# Designing a minibinder against a Tsi6 domain-containing protein

The target is a Tsi6 domain-containing protein from Agarivorans.

Target sequence: MNYSKLSASSGLALVEFSKKNISSIEEAIYDSILAQLTFISDEAKQGRNPRTSLPKGKTFTYGVLASRNFASPEELKLKGLLDEVTSHLYPEDYQ

Starting binder sequence: NSSPHSLWTFGPSEIREAIASLRRRYRRLARKVRRSDGADREIYRRELPSTAREIKRYQRVLRQQ

This is the structural model for those sequences.
């Protein structure tokens, strides 16, 4: 896992999601995604794999939240920042 | 809520429902690609492989690899 790239991508996503610029996206959705990105960023900064810090059988929800709630081209551009995070969090899926 | 796990993780039953939802999303995106053009079409087209990867990832989590 490239922790430097994971930290950088999650940091960039944090900045953009913190703006809450898209009014059609519910506050609760923003807050959940921000909490997940904060956790991922903090773990990556410490050289820890965020996936192994979760309880067994649990996984992150930010991908499904974005898939369910981001539909317009503007919203999907914002989702692209999450996809970049995912590419560094699950590098085995991008081979 | 600042708890890292309580509001933003889910387990196997929720993952199964998420896979079903993502398959429906894949079909909807395929229709949007056919019905759009230009920059919008390209945005929707990029979402197809992203959605497929998400489905495969959750299927792998369920299998407990």
């Amino acid at each position: 896992m490239n922790y430097s790239k994971l930290s950088a991508s999650s940091g960039l996503a944090l900045v953009e999601f913190s703006k809450k610029n898209i009014s059609s996206i519910e506050e609760a959705i923003y807050d959940s995604i921000l909490a997940q990105l904060t956790f991922i960023s903090d773990e990556a900064k410490q050289g820890r794999n965020p996936r192994t810090s979760l309880p067994k059988g649990k996984t992150f929800t930010y991908g499904v939240l974005a898939s369910r709630n981001f539909a317009s081209p503007e919203e999907l551009k914002l989702k692209g920042l999450l996809d970049e995070v995912t590419s560094h969090l699950y590098p085995e899926d991008y081979q | 809520n600042s708890s890292p796990h309580s509001l933003w993780t889910f387990g196997p039953s929720e993952i199964r429902e998420a896979i079903a939802s993502l398959r429906r999303r894949y079909r909807r995106l395929a229709r949007k690609v056919r019905r759009s053009d230009g920059a919008d079409r390209e945005i929707y087209r990029r979402e197809l492989p992203s959605t497929a990867r998400e489905i495969k990832r959750y299927q792998r989590v369920l299998r407990q690899q």

Nothing here comes from measurement: all structures and effects on binding are computed predictions.

## 1. What happens when the binder changes His5 to Phe, Phe10 to Tyr, Ile15 to Gln and Arg25 to Lys?

The mutant is a better predicted binder and becomes the parent for further replacements. Phe5 covers target Phe39, Leu54 and Pro55, as histidine did. Tyr10 adds a hydrogen bond to target Arg68, as does the binder's unchanged Ser21. Gln15 trades packing for hydrogen bonds to target Thr59 and Gly57, and Lys25 adds one to target Ser67. Better polar pairing may explain the gain, though no replacement is tested alone.

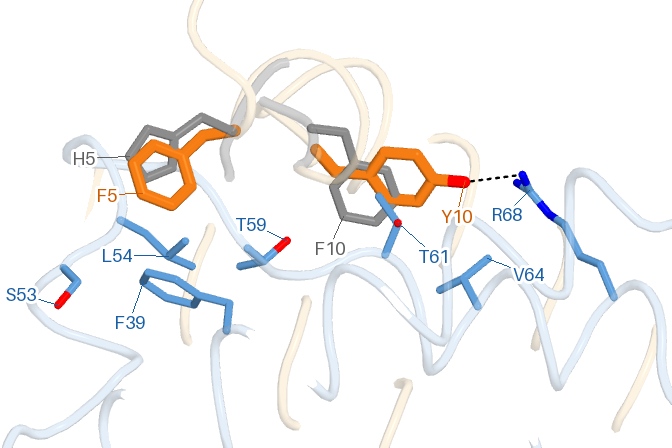
Phe10 to Tyr and His5 to Phe, with old side chains gray, new ones orange, and target residues including Phe39, Val64 and Arg68 blue. These views use one predicted model apiece and draw its polar contacts as dashes; some don't hold up in repeat predictions, and the text doesn't count them.

## 2. What does Ser21 to Asp do?

It brings a predicted gain and is carried forward. On the binder's first helix, serine's hydrogen bond to target Arg68 becomes a salt bridge. A negative carboxylate probably suits the positive arginine better than a neutral hydroxyl does.

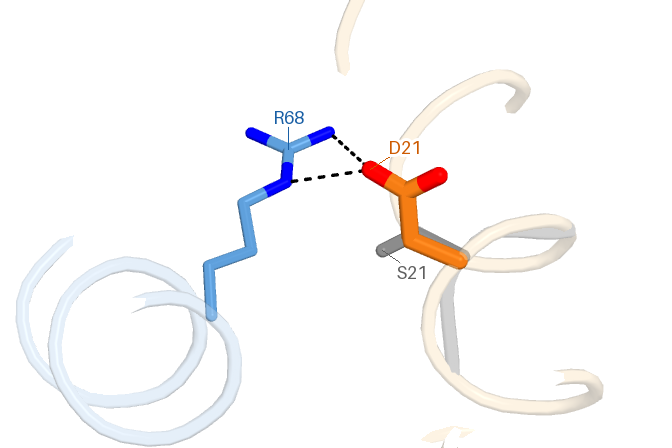
Ser21 to Asp beside target Arg68.

## 3. How do Leu22 to Thr, Arg57 to Tyr, Tyr58 to Leu and Val61 to Tyr fare?

They are predicted to be strongly deleterious. On the binder's second helix, Tyr57 still touches target Tyr90 but cannot form arginine's salt bridge with target Asp93. Leu58 loses tyrosine's packing against target Thr59 and Val64 and its hydrogen bond to the target's Phe60 backbone. Neither Thr22 nor Tyr61 finds a lasting partner, and the binder shifts.

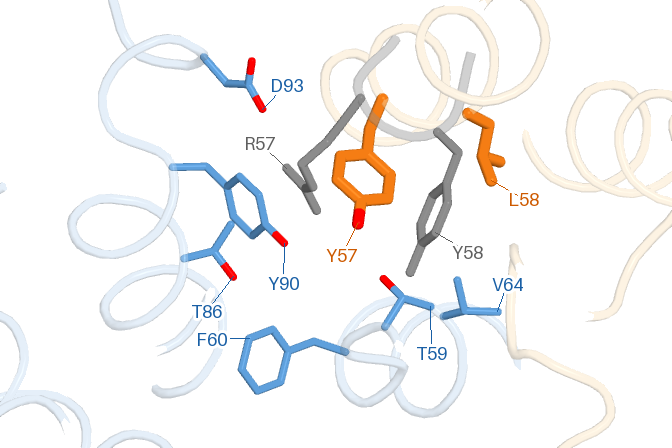
Arg57 to Tyr and Tyr58 to Leu near target Thr59, Phe60, Val64, Tyr90 and Asp93.

## 4. What follows from Tyr10 to Trp, Arg57 to Gln, Tyr58 to His and Arg60 to Glu?

A large predicted loss follows. In the binder's N-terminal loop, Trp10 lacks tyrosine's hydrogen bonds to target Thr59 and Arg68. His58 disengages, and the binder moves. Both salt bridges to target Asp93 vanish: Gln57 offers only a hydrogen bond, and Glu60 may be repelled.

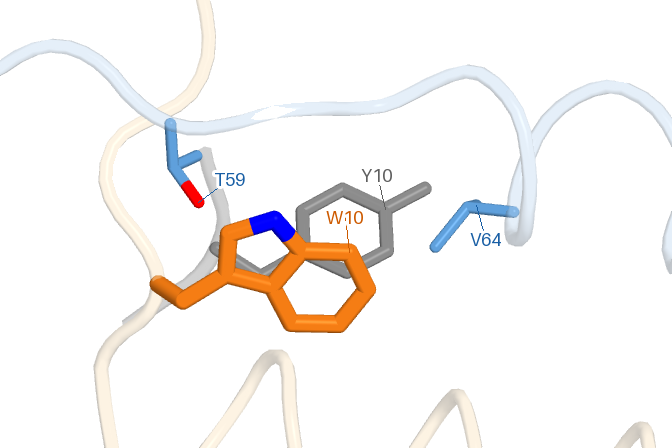
Tyr10 to Trp near target Thr59 and Val64, with the parent overlaid on the mutant's pose.

## 5. What about Phe5 to Leu, Thr9 to Trp, Arg57 to Tyr and Arg60 to His?

This is a much poorer predicted binder. Leu5 leaves the target patch of Phe39, Leu54 and Pro55, which Trp9 only partly covers. Tyr57 hydrogen-bonds to target Tyr90, but both salt bridges to target Asp93 are gone. The new contacts apparently cannot compensate.

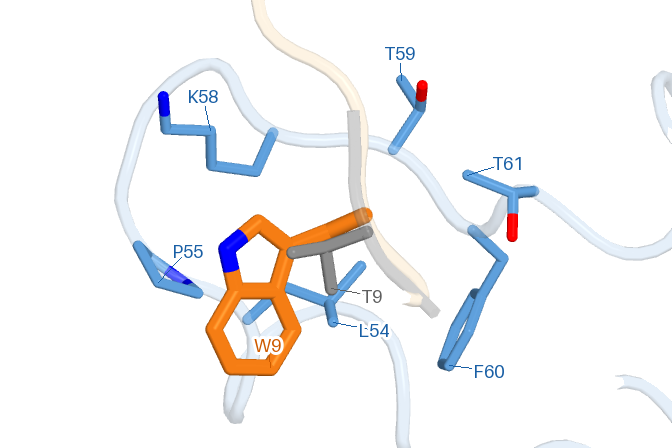
Thr9 to Trp beside target Leu54, Pro55, Lys58 and Thr59.

## 6. How does the parent respond to Gln15 to Arg, Asp21 to Tyr, Arg57 to Lys and Val61 to Leu?

The set is expected to reduce affinity sharply. Arg15 and Leu61 stay against target Thr59. Tyr21 merely rests on target Ser67 and Arg68, giving up the salt bridge, and binder Tyr10 loses its hydrogen bond to that arginine. Lys57, although positive, does not keep the bridge to target Asp93.

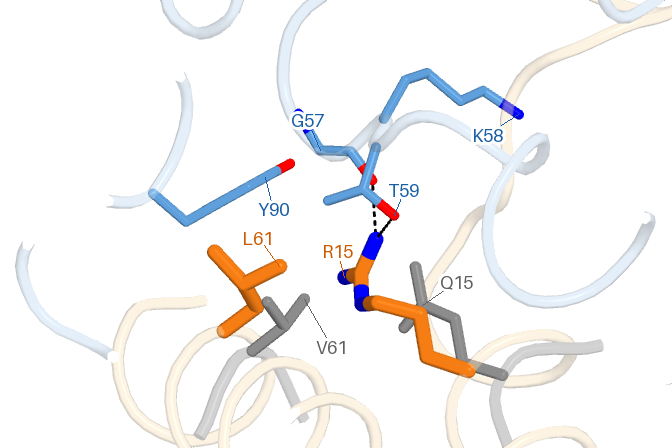
Gln15 to Arg and Val61 to Leu near target Gly57, Lys58 and Thr59.

## 7. What is the effect of Phe5 to Ile, Leu7 to Glu, Glu47 to Tyr and Arg53 to Phe?

The predicted loss is large. Ile5 keeps target Phe39 and Pro55 but misses Leu54, and Glu7 finds no partner. Tyr47 preserves packing against target Leu76 and Lys79 without the salt bridge, while Phe53 lets go of target Tyr94. Binder Trp8 also loses its backbone pairing with target Thr61, suggesting a less secure loop.

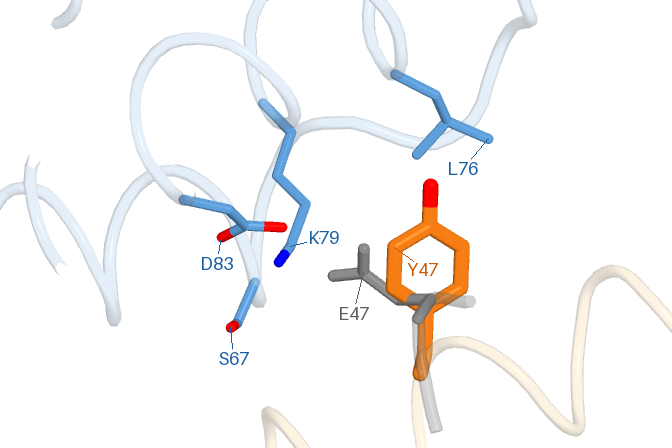
Glu47 to Tyr among target Ser67, Leu76, Lys79 and Asp83.

## 8. Where do Asp40 to Phe, Tyr44 to Leu, Ser50 to Thr and Arg57 to Ile lead?

They lead to a poorer predicted binder. Along the second helix, Phe40 touches target Pro73 as aspartate did, but the shorter Leu44 no longer reaches target Pro73 or Leu76. Thr50 drops serine's hydrogen bonds to target Lys79 and Asp83, and Ile57 meets target Asp93 without a complementary charge.

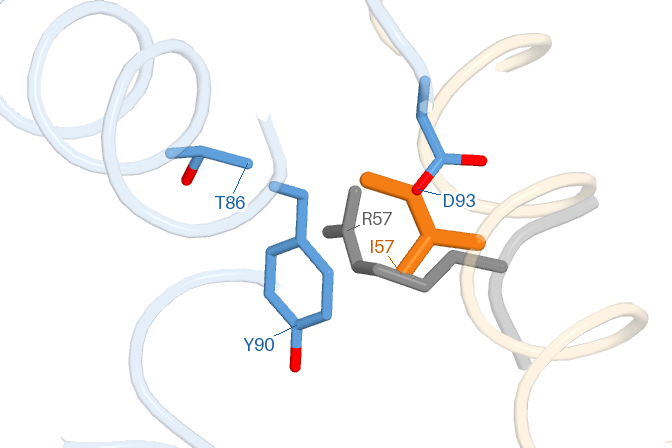
Arg57 to Ile beside target Thr86, Tyr90 and Asp93.

## 9. What comes of Leu7 to Val, Ala18 to Phe, Glu47 to Lys and Arg60 to Leu?

The combination is predicted to be highly deleterious. The mutant cannot be placed reliably, so its contacts are unknown. Judging from the parent, Lys47 would put a positive charge beside target Lys79, Leu60 would forfeit the bridge to target Asp93, and Phe18 might crowd target Val64.

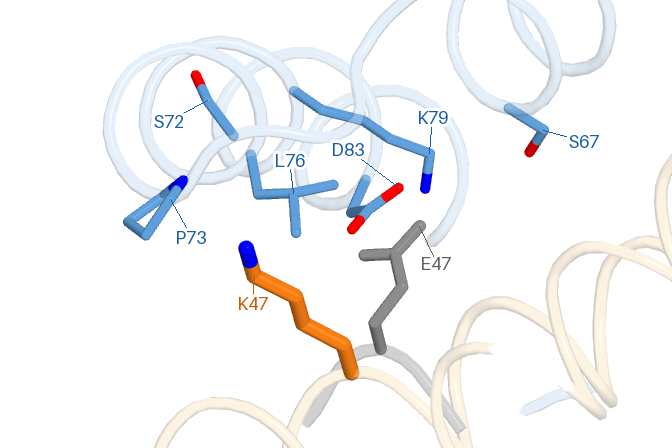
Glu47 to Lys, overlaid on the parent's pose, near target Leu76, Lys79 and Asp83.

## 10. How do Leu22 to Met, Arg53 to Asn, Arg57 to Met and Gln65 to Asn compare with the parent?

They are predicted to be neutral and are not kept. Asn53 retains target Tyr94 but not Asp93, and Met57 lies against target Tyr90 and Asp93 with no salt bridge. Closer packing of Met22 on target Val64 and Ser67, and of Asn65 on target Gly57, may offset these losses.

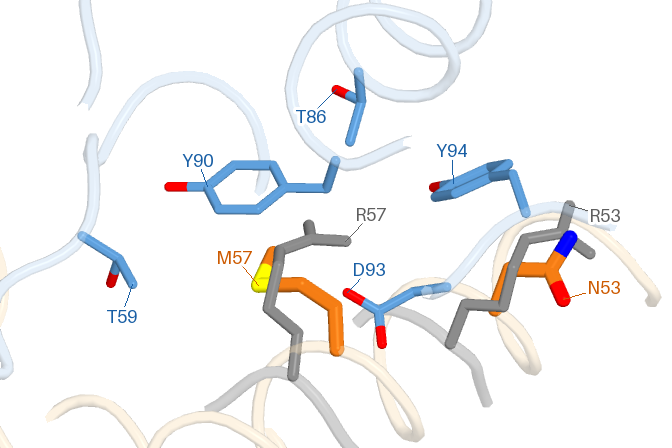
Arg57 to Met and Arg53 to Asn near target Tyr90, Asp93 and Tyr94.

## 11. What does Trp8 to Phe do?

Predicted binding is about the same, so the parent stays. The smaller ring keeps target Gln36 and exchanges target Ala35 and Phe39 for Phe60. Its backbone hydrogen bonds to target Thr61 persist, suggesting that either aromatic residue can seat this loop.

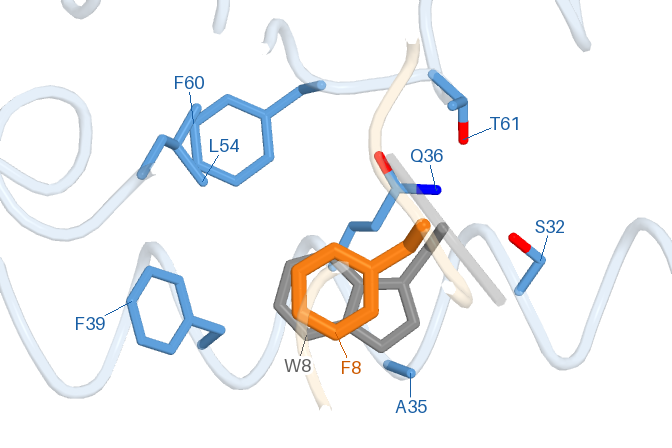
Trp8 to Phe among target Ala35, Gln36, Phe39, Phe60 and Thr61.

## 12. What results from Glu14 to Leu, Asp21 to Lys, Arg53 to Leu and Arg57 to His?

The result is a large predicted loss, with no trustworthy model of the complex. In the parent, Asp21 pairs with target Arg68 and Arg57 with target Asp93. Lysine reverses the first charge and histidine largely removes the second, which plausibly contributes.

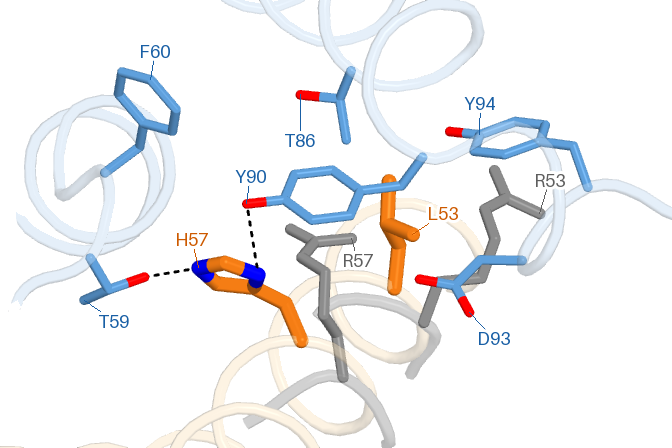
Arg57 to His and Arg53 to Leu with target Tyr90, Asp93 and Tyr94.

## 13. What about Trp8 to Phe together with Pro12 to Ala, Ala39 to Glu and Thr51 to Val?

This set is expected to enhance affinity, and the mutant becomes the parent. Phe8 keeps tryptophan's contacts and adds target Phe60. Glu39, on the second helix, forms a salt bridge with target Lys77 where alanine had no partner. Ala12 and Val51 make little or no contact. Since Phe8 alone is neutral, the other replacements probably matter. The new bridge is a candidate, but no mutant isolates it.

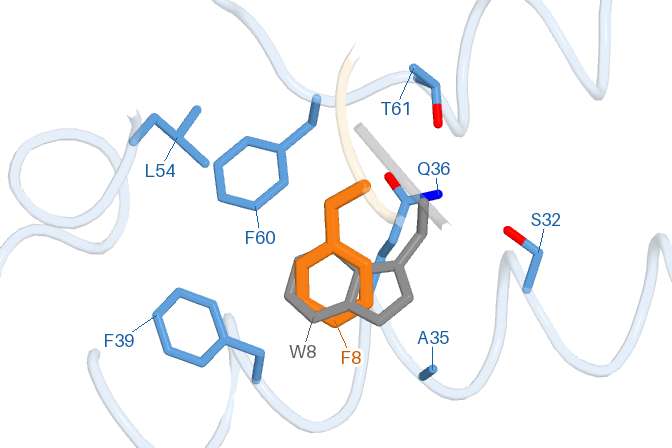
Trp8 to Phe with target Ala35, Gln36, Phe39, Phe60 and Thr61.

## 14. How do Tyr10 to Phe, Gly11 to Thr, Glu47 to Ala and Ser50 to Ala fare?

There is no clear predicted change, and the parent is retained. Phe10 still lies against target Thr61 and Val64 but lacks the hydroxyl for target Arg68, while Thr11 only grazes target Lys58. The alanines give up polar bonds to target Lys79 and Asp83. These bonds appear dispensable here, perhaps partly because removing Glu47 also relieves repulsion from target Asp83.

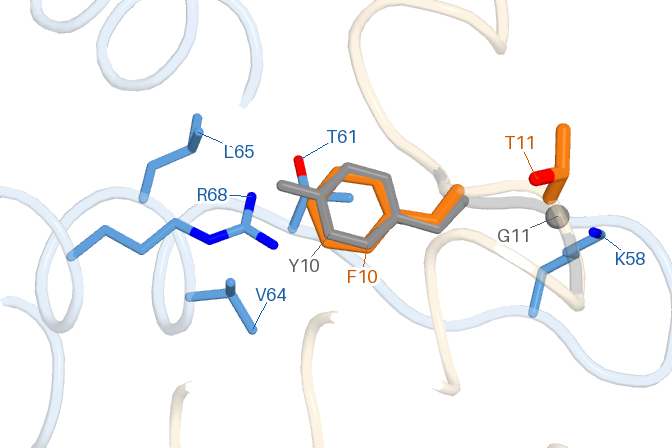
Tyr10 to Phe and Gly11 to Thr near target Lys58, Thr61, Val64 and Arg68.

## 15. What happens with Thr9 to Glu, Leu29 to Gln, Arg53 to Gln and Gln64 to Lys?

The mutant shows a predicted loss. Glu9 loses threonine's packing against target Leu54 and Lys58, and Gln53 leaves target Tyr94. Although Gln29 gains a hydrogen bond to the target's Ala71 backbone, the binder settles differently, with Phe8 parting from target Ala35 and Gln36.

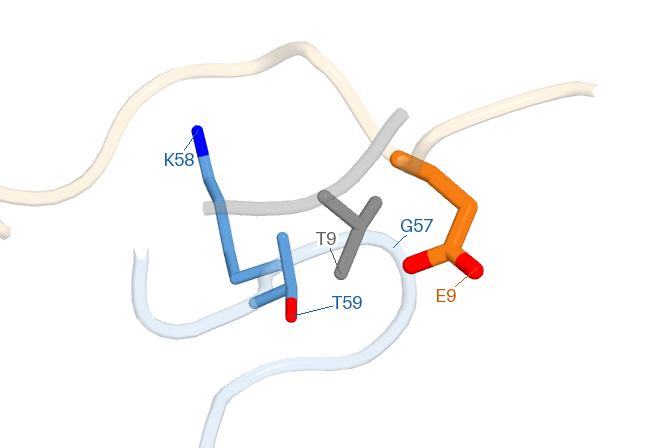
Thr9 to Glu near target Gly57, Lys58 and Thr59, with the parent overlaid on the mutant's pose.

## 16. What is the effect of Asp40 to Met, Ile43 to Leu, Glu47 to Asp and Arg53 to Phe?

They are predicted to be deleterious. Met40 and Asp47 keep their predecessors' partners, Leu43 loses target Leu76, and Phe53 adds target Thr86 and Tyr90. Farther away, binder Tyr10 separates from target Lys58 and Val64. These mixed changes do not clearly explain the outcome.

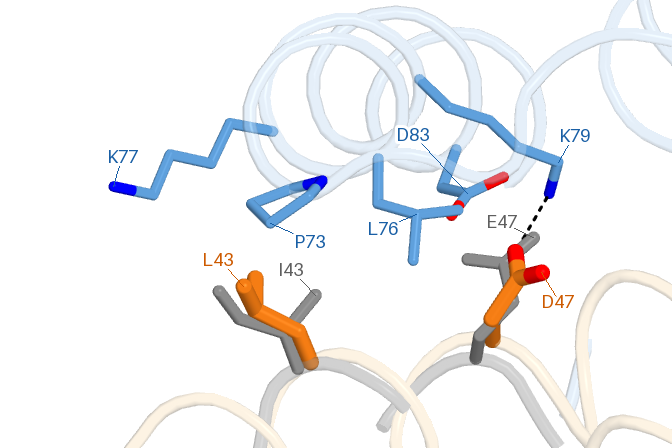
Glu47 to Asp and Ile43 to Leu near target Pro73, Leu76, Lys77 and Lys79.

## 17. Where do Phe8 to Asn, Glu14 to Asn, Leu22 to Met and Arg60 to Val lead?

They make a far poorer predicted binder. Small, polar Asn8 loses both the ring's packing around target Phe39 and Phe60 and the backbone bonds to target Thr61. Val60 gives up the salt bridge to target Asp93, and the binder shifts. Met22 gains packing against target Val64 and Ser67, apparently too little to compensate.

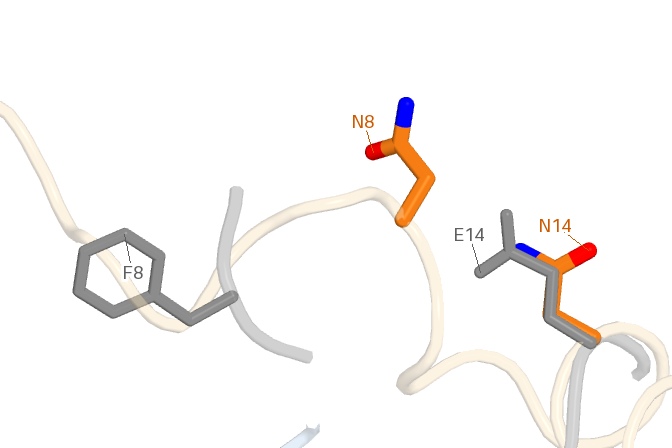
Phe8 to Asn and Glu14 to Asn, with the parent overlaid on the mutant's pose and no target residue near enough to draw.

## 18. What follows from Glu14 to Asn, Glu39 to Asp, Arg53 to Glu and Arg57 to Glu?

These replacements are expected to reduce affinity greatly. The mutant's placement is too uncertain to assign contacts. Both of the replaced arginines lie against target Asp93 in the parent, so glutamates there would probably be repelled.

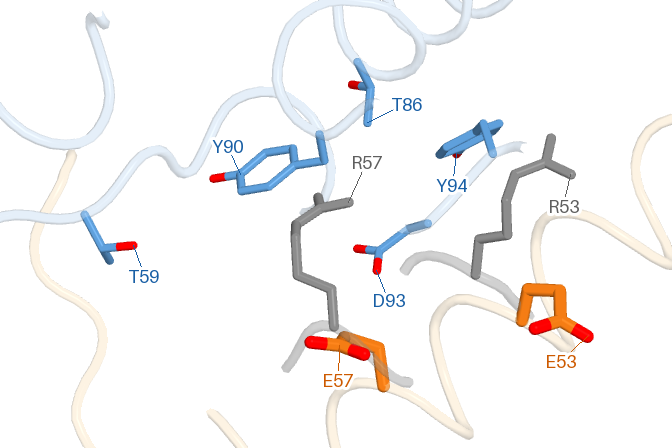
Arg57 to Glu and Arg53 to Glu with target Tyr90, Asp93 and Tyr94.

## 19. How does the parent respond to Ser3 to Ala, Leu22 to Tyr, Arg53 to Ile and Gln65 to Leu?

It suffers a large predicted loss. Ala3 reaches target Phe39, Tyr22 hydrogen-bonds to the target backbone at Gly63 and Val64, and Ile53 keeps arginine's packing. However, Leu65 loses the hydrogen bond to target Gly57, and binder Phe8 leaves target Phe39 and Phe60. The added contacts may come at the expense of the loop's fit.

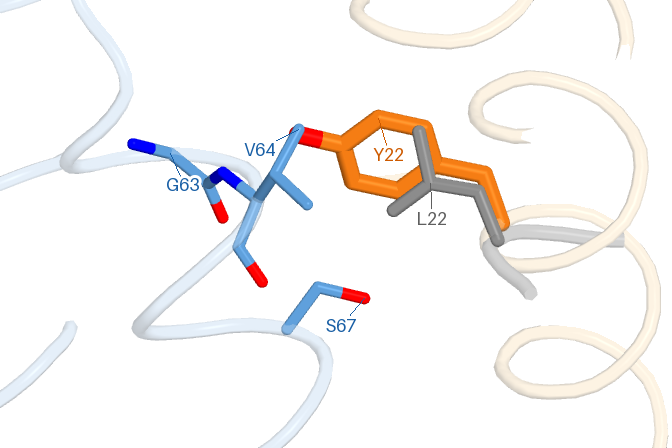
Leu22 to Tyr beside target Gly63, Val64 and Ser67.

## Which design comes out on top?

Mutant 13, which also carries the replacements of mutants 1 and 2, is the best overall and a far better predicted binder than the starting design.

Its sequence: NSSPFSLFTYGASEQREAIADLRRKYRRLARKVRRSDGEDREIYRRELPSVAREIKRYQRVLRQQ

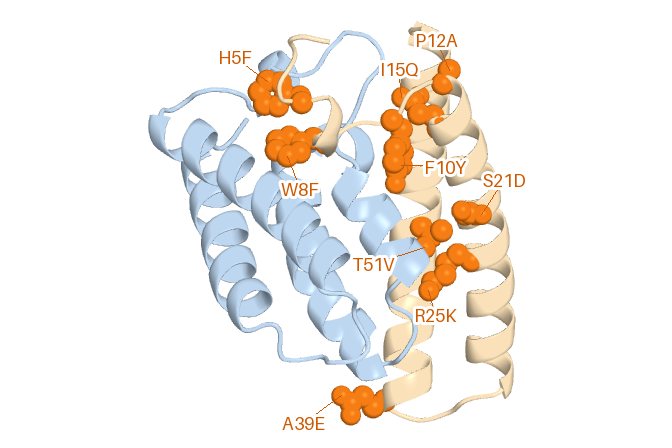
The whole final complex, with the target pale blue, the binder pale orange and side chains that differ from the start as orange spheres.

## What does this target want from a binder?

The predictions favor aromatic residues in the binder's N-terminal loop. Phe5 sits against target Phe39, and Phe or Trp at position 8 packs nearby while pairing its backbone with target Thr61. Tyr or Phe at position 10 covers target Thr61 and Val64. On the second helix, Tyr58 is favored against target Thr59 and Val64, as are Ile43 and Tyr44 over the nonpolar target residues Pro73 and Leu76.

They also favor complementary charges. Asp21 opposite target Arg68 has the clearest support, since it is tested alone. Glu39 opposite target Lys77, and Arg57 and Arg60 opposite target Asp93, are supported only by combined replacements. Every mutant lacking Arg60 shows a large predicted loss, whereas Asn53 with Met57, or alanines at binder positions 47 and 50, can be tolerated.

The predictions argue against positive charge facing target Arg68 or Lys79, negative charge facing target Asp93, nonaromatic residues at binder positions 5 and 8, and smaller side chains in place of binder Tyr58, though each of these warnings rests on mutants with several replacements.